The starting design is a 73-residue helical minibinder that lays its second and third helices across the strands and loops of an IPT/TIG domain-containing protein from Boletus.

Target: MFAKLSALALFLASAAAQSTITVPDQADWGDVILVKFGGFVKDVFGGNVNVDLILTGMNTPQTYLIGYQTPVYSGVIKVVLPYVVDQGAQYQLVAANLNEGYDYARSNIITVN

Starting design: GRRERIRALREEFRPRLEEAAGEEPFSWEAFNEITRELQERINAIDSSRLTPAERRELLRFLADIFREALERQ

Predicted structure:
């Protein structure tokens, strides 16, 4: 690690390693929740980071696209939880770039009642 | 096989998803209900859950619908 951290490598690793997404631990069906983003600043060239938002089940097979190219530079957004079939099920919110095929971050687990 | 049947289901649901994606005002609830129904139909093909690859393909399909809806506006 230490010997491989050039200024550029440290810069790139910092951007990727610091991306966080935080949701409430619990919510009800159809709630509007506040989603907090850390480390999703403008990219190194001044462009805003837009993310796809995915609600993926931990022990349920269901997955939902719940945001499309959503601006997150404000650090906080409002997201409406879908009406999901499994009461009491656990989900994780994923911020991804579906076009490029990678995930930026995954949230803490949220239980939806 | 299964891949072809999933593709056919996606095409069956495409008009409903496209209509929902372009609706004013847009409703995630309405869009996600259609998505839930599509996933139920896929899971019923051979009583197996979506694989990680199938989930990724479904999510890309849904994202493409939004991209196309935005391009039409």
């Amino acid at each position: 690690m230490f010997a491989k951290l050039s200024a550029l490598a440290l810069f790139l690793a910092s951007a990727a390693a610091q991306s966080t997404i935080t949701v409430p631990d619990q919510a009800d069906w159809g709630d509007v929740i506040l989603v907090k983003f850390g480390g999703f600043v403008k990219d190194v060239f001044g462009g805003n980071v837009n993310v796809d938002l995915i609600l993926t089940g931990m022990n349920t097979p269901q997955t939902y696209l719940i945001g499309y190219q959503t601006p997150v530079y404000s650090g906080v957004i409002k997201v409406v939880l879908p009406y999901v079939v499994d009461q009491g099920a656990q989900y994780q919110l994923v911020a991804a770039n579906l076009n490029e095929g990678y995930d930026y971050a995954r949230s803490n687990i949220i239980t939806v009642n | 096989g299964r891949r072809e049947r999933i593709r056919a289901l996606r095409e069956e649901f495409r008009p409903r998803l496209e209509e929902a994606a372009g609706e004013e005002p847009f409703s995630w609830e309405a869009f996600n209900e259609i998505t839930r129904e599509l996933q139920e139909r896929i899971n019923a093909i051979d009583s197996s859950r979506l694989t990680p690859a199938e989930r990724r393909e479904l999510l890309r399909f849904l994202a493409d619908i939004f991209r196309e809806a935005l391009e039409r506006q």

Nothing here is measured; both structures and outcomes are computed predictions. Residues belong to the binder unless I label them as the target's.

On helix 2, W28 covers target L65, I66 and G67, while N32, T35 and R36 surround target Y64, and Q39 hydrogen-bonds to target Q62 and T63. On helix 3, L59 nestles among target I54, T63, L65 and L98, and L62, F66 and L70 extend the nonpolar face toward target Y68. Each variant is built on and compared with the working design, the best so far.

In silico, L62->R with L70->Q should lower affinity. Arginine gives up packing against target L65 for hydrogen bonds to target T63, while glutamine still touches target Y68. Polar contacts may be poor compensation for nonpolar cover, though either replacement could be responsible.

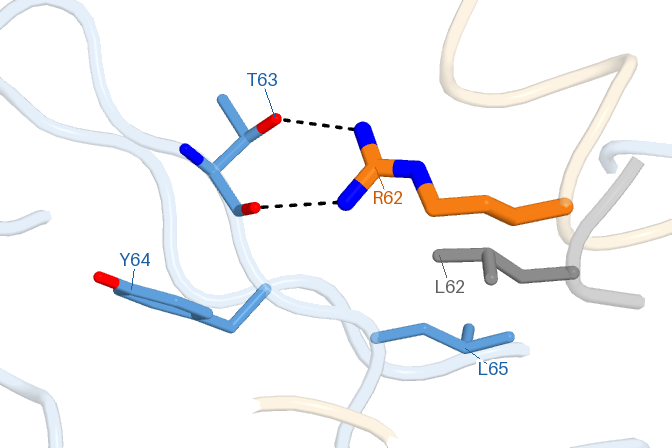
L62->R near target T63, Y64 and L65, with the old side chain gray, the new one orange and target residues blue. Each close-up shows one of several predicted models, with close polar atoms joined by dashes; the text counts only contacts that most of the models share.

Predicted binding after W28->F with F66->L deteriorates. Both smaller side chains keep their partners, but T35 loses target Y64 and L59 loses target T63. Less bulk at this end may shift how the helices sit.

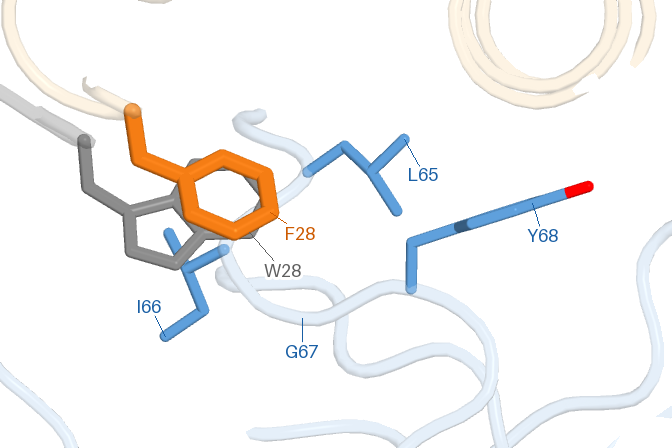
W28->F beside target L65, I66, G67 and Y68.

The computed verdict on R55->V with L59->M is sharply reduced binding. Valine cannot reproduce the arginine's hydrogen bonds to target T56 and the backbone of target P61, and methionine may fit the leucine's site less snugly. The binder can no longer be placed reliably, so these explanations are tentative.

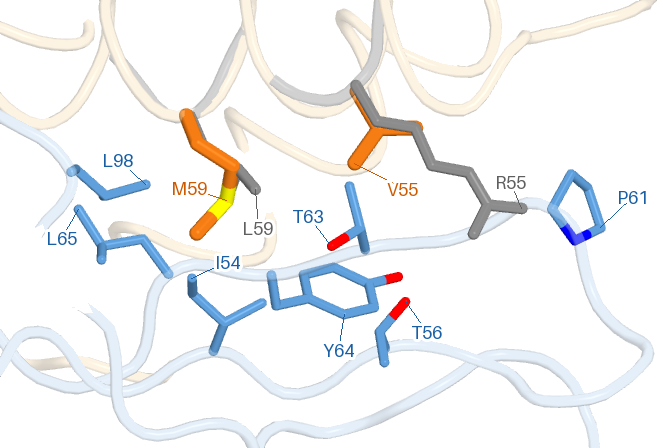
L59->M and R55->V, laid onto the earlier pose, near target I54, T56, P61, T63, L65 and L98.

Here is the call for T35->Q: predicted binding is up. Threonine only rests against target Y64; the longer glutamine keeps that contact, reaches target L65 and hydrogen-bonds to its backbone. An amide suits the exposed backbone of a strand, which plausibly explains the gain. W28 also picks up target V80, and R49 bonds to the backbone of target T60. Q35 joins the working design.

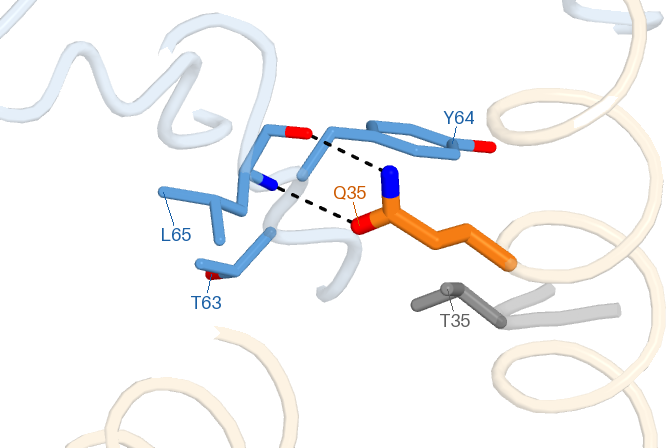
T35->Q alongside target T63, Y64 and L65.

In silico, R55->K with R67->Q should leave affinity about the same. Lysine stays against target T63 without the arginine's hydrogen bond, while glutamine turns a glancing contact with target Y68 into a hydrogen bond. These changes may offset each other, and neither is kept.

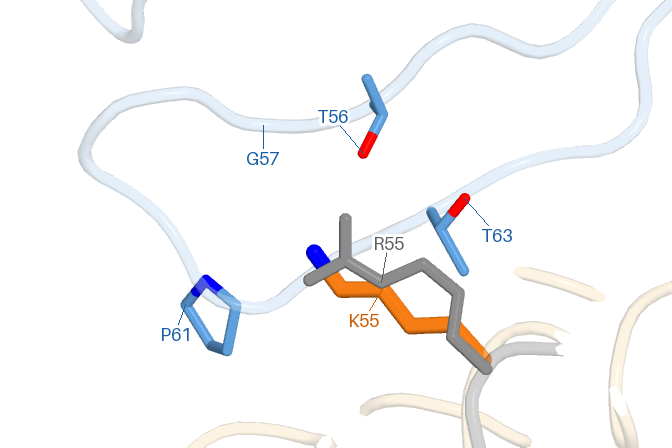
R55->K near target T56, G57, P61 and T63.

Modelled binding after A63->K gets worse. Alanine simply touches target Y68, whereas lysine also reaches target Q69 and L98, forms a salt bridge with target D52 and hydrogen-bonds to target N99. Elsewhere, W28 loses target V80. Perhaps confining a flexible, charged side chain costs more than its contacts return.

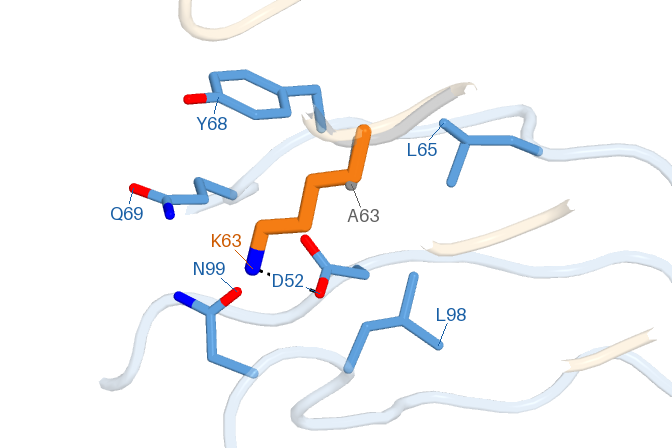
A63->K among target D52, Y68, Q69, L98 and N99.

The verdict on R36->Q with F66->R is much weaker predicted binding. Position 36 leaves target Y64 and only grazes target Y83 and V84. Position 66 holds on to target Y68 but loses target L65. Both helices thus surrender packing, and a charge arrives beside a nonpolar patch, any of which could contribute.

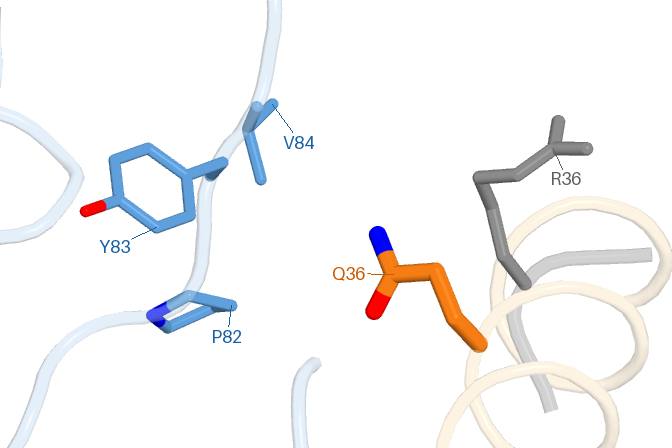
R36->Q near target P82, Y83 and V84, with the old binder laid onto the new pose.

For R49->Q with L59->F, the call is that computed binding is far down, with no dependable placement of the binder. In the working design, R49 holds the target loop at T60 and P61, and L59 fits between target I54, T63, L65 and L98. A rigid ring may crowd that site, but I cannot separate this from losing the arginine.

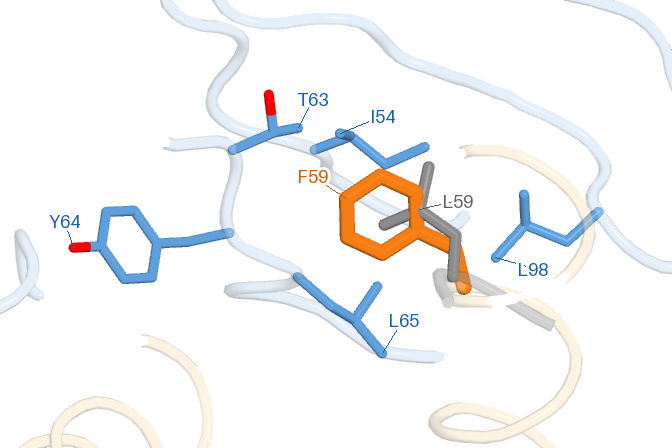
L59->F among target I54, T63, L65 and L98.

In silico, Q39->E with R60->A should lower affinity greatly. The original side chains hydrogen-bond to the backbone of target T63 and L98, respectively. Neither a glutamate nor an alanine side chain normally donates such a bond, which may matter, although the variant's pose is too uncertain to read.

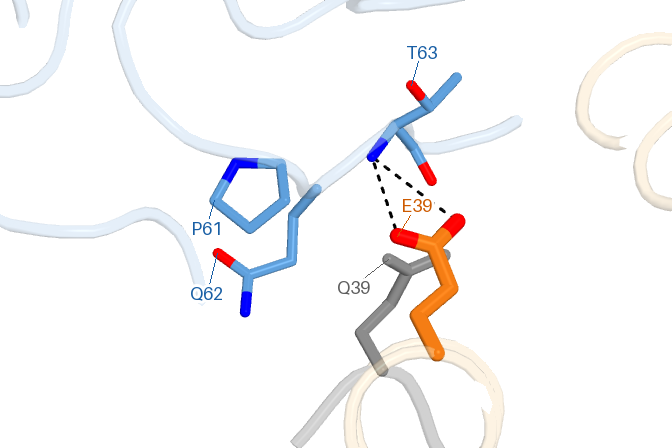
Q39->E beside target P61, Q62 and T63.

Binding after R36->F with L62->Y is expected to deteriorate. Phenylalanine trades target Y64 and Y83 for target V84 and V85, and tyrosine stays on target L65 as leucine does. Leaving the target tyrosines, or wedging a larger ring into the interface, could account for the drop.

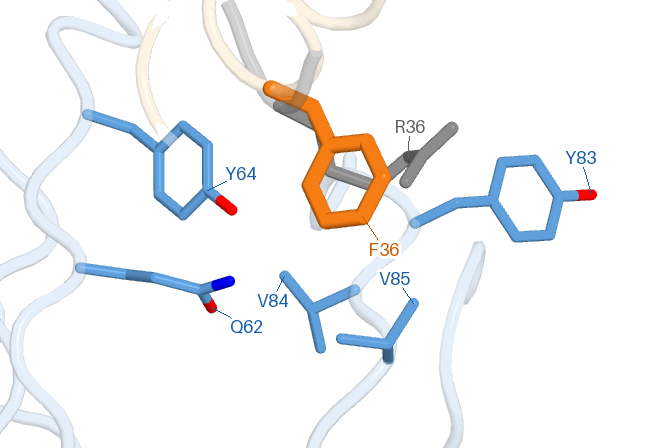
R36->F near target Y64, Y83, V84 and V85.

The modelled verdict on R60->K is essentially unchanged binding. The hydrogen bond to the backbone of target L98 disappears, and lysine only brushes target L98 and N99. That bond therefore seems to count for little. The working design keeps R60.

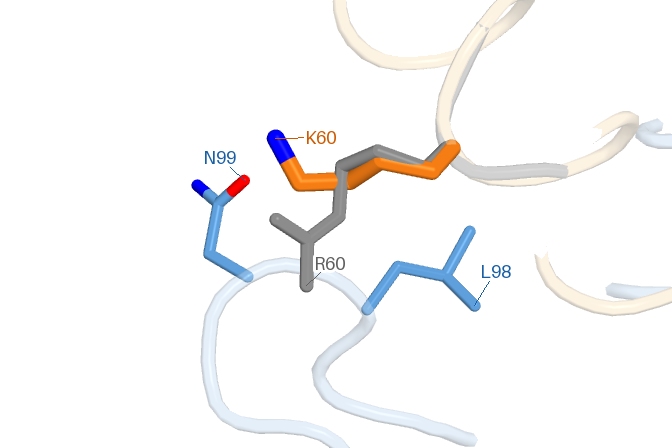
R60->K next to target L98 and N99.

Here is the call for R36->E: predicted binding is down. Glutamate retains target Y64 and Y83, adds target P82 and hydrogen-bonds to the backbone of target Y83. The contacts do not explain the loss; the target's net negative charge might.

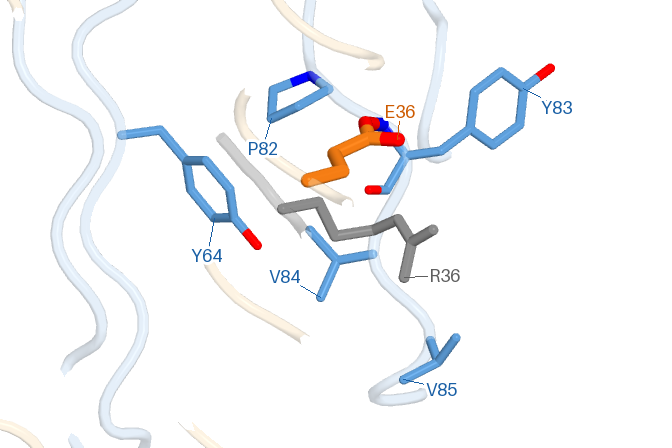
R36->E near target Y64, P82, Y83 and V84.

In silico, F66->M with L70->R should raise affinity. Methionine lets go of target L65 but stays against target Y68. Arginine preserves the leucine's packing on that tyrosine and adds a hydrogen bond to its backbone, and W28 now reaches it too. A fuller grip on target Y68 may be the benefit, even though L59 loses target L65. Neither replacement is tested alone, and both enter the working design.

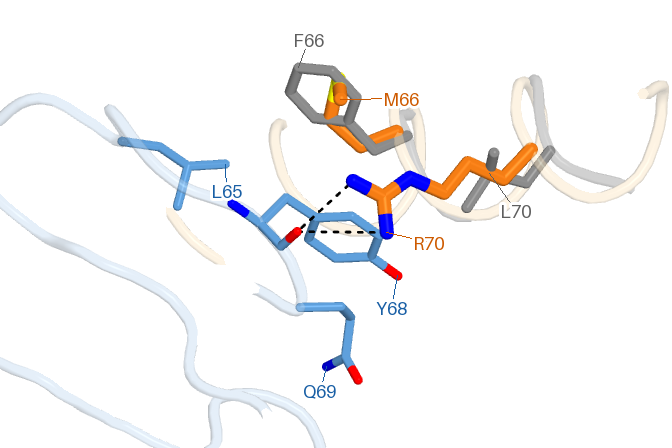
F66->M and L70->R around target L65, Y68 and Q69.

Computed binding after L62->G deteriorates badly. Leucine presses against target L65, which glycine can hardly reach, and Q35 also slips off target Y64. The replacement probably leaves a cavity, and glycine's flexibility may weaken helix 3 as well.

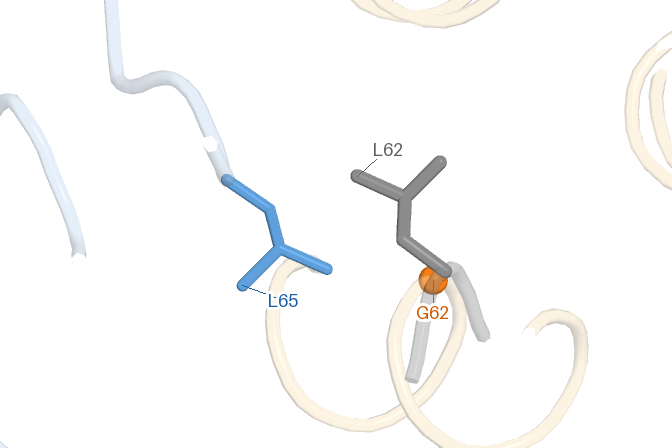
L62->G opposite target L65.

The verdict on R10->L with Q39->N is improved predicted binding. Position 10, on helix 1, has no lasting contact with the target before or after. Asparagine keeps the contact with target Q62 and the bond to the backbone of target T63, and adds target Y64. Nearby, I42 meets target P61 as R49 moves from there to target M58 and N59. The shorter amide may let this end settle closer, though an indirect effect of L10 remains possible. Both are carried forward.

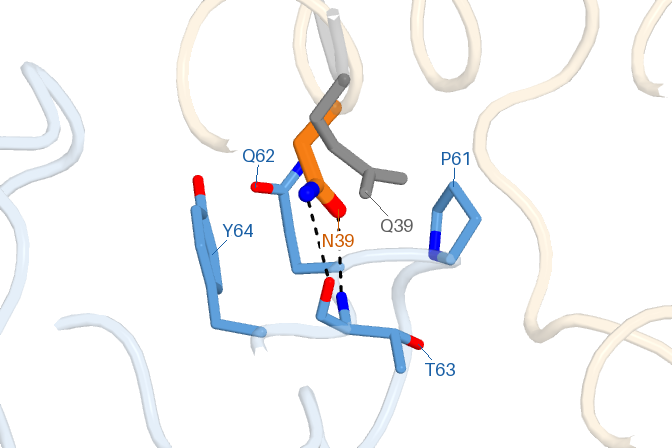
Q39->N alongside target P61, Q62, T63 and Y64.

For R67->L, the call is that modelled binding is flat. Either side chain only skims target Y68, which suggests a peripheral position. R55 loses its hold on target T56 without evident cost, and the working design stays as it is.

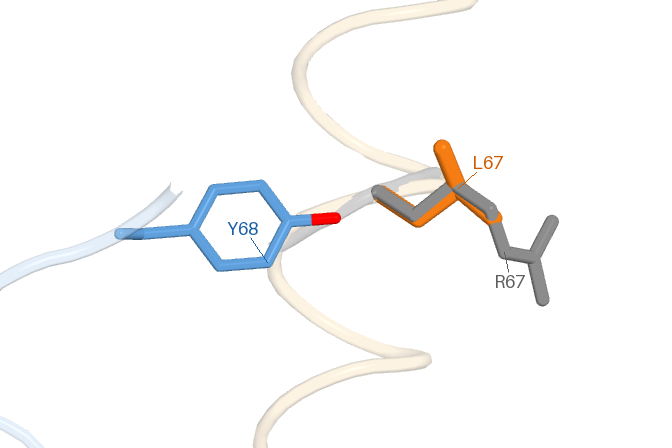
R67->L near target Y68.

The best design overall carries R10->L, T35->Q, Q39->N, F66->M and L70->R. It is predicted to bind far better than the start, with a confidently modelled interface.

Final design: GRRERIRALLEEFRPRLEEAAGEEPFSWEAFNEIQRELNERINAIDSSRLTPAERRELLRFLADIMREARERQ

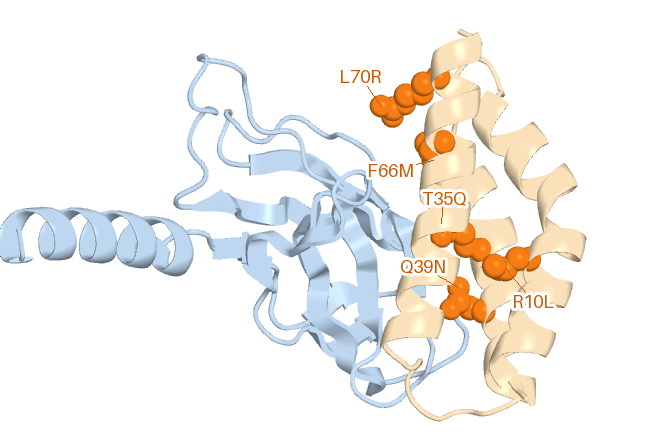
The final complex, with the target pale blue, the binder pale orange and side chains that differ from the start as orange spheres.

For this target, the predictions favor neutral amides along helix 2 that hydrogen-bond to the strand backbone: Q35 to target L65, the only gain traced to a single replacement, and N39 to target T63. Beside them, they favor nonpolar packing, with a large aromatic at 28 over target L65 through Y68, leucine at 59 against target I54, T63 and L98, and leucine at 62 on target L65. Methionine at 66 and arginine at 70 work as a pair around target Y68, and arginine is the best residue tried at 36, by the target's Y83 loop.

Position 67 looks tolerant, and 60 accepts lysine. The predictions argue against stripping the side chain from 62, putting lysine in place of the small A63, or making 36 acidic. On the less direct evidence of paired replacements, they also discourage an acid at 39, a smaller ring at 28, methionine or phenylalanine at 59, tyrosine at 62, and arginine at 62 or 66.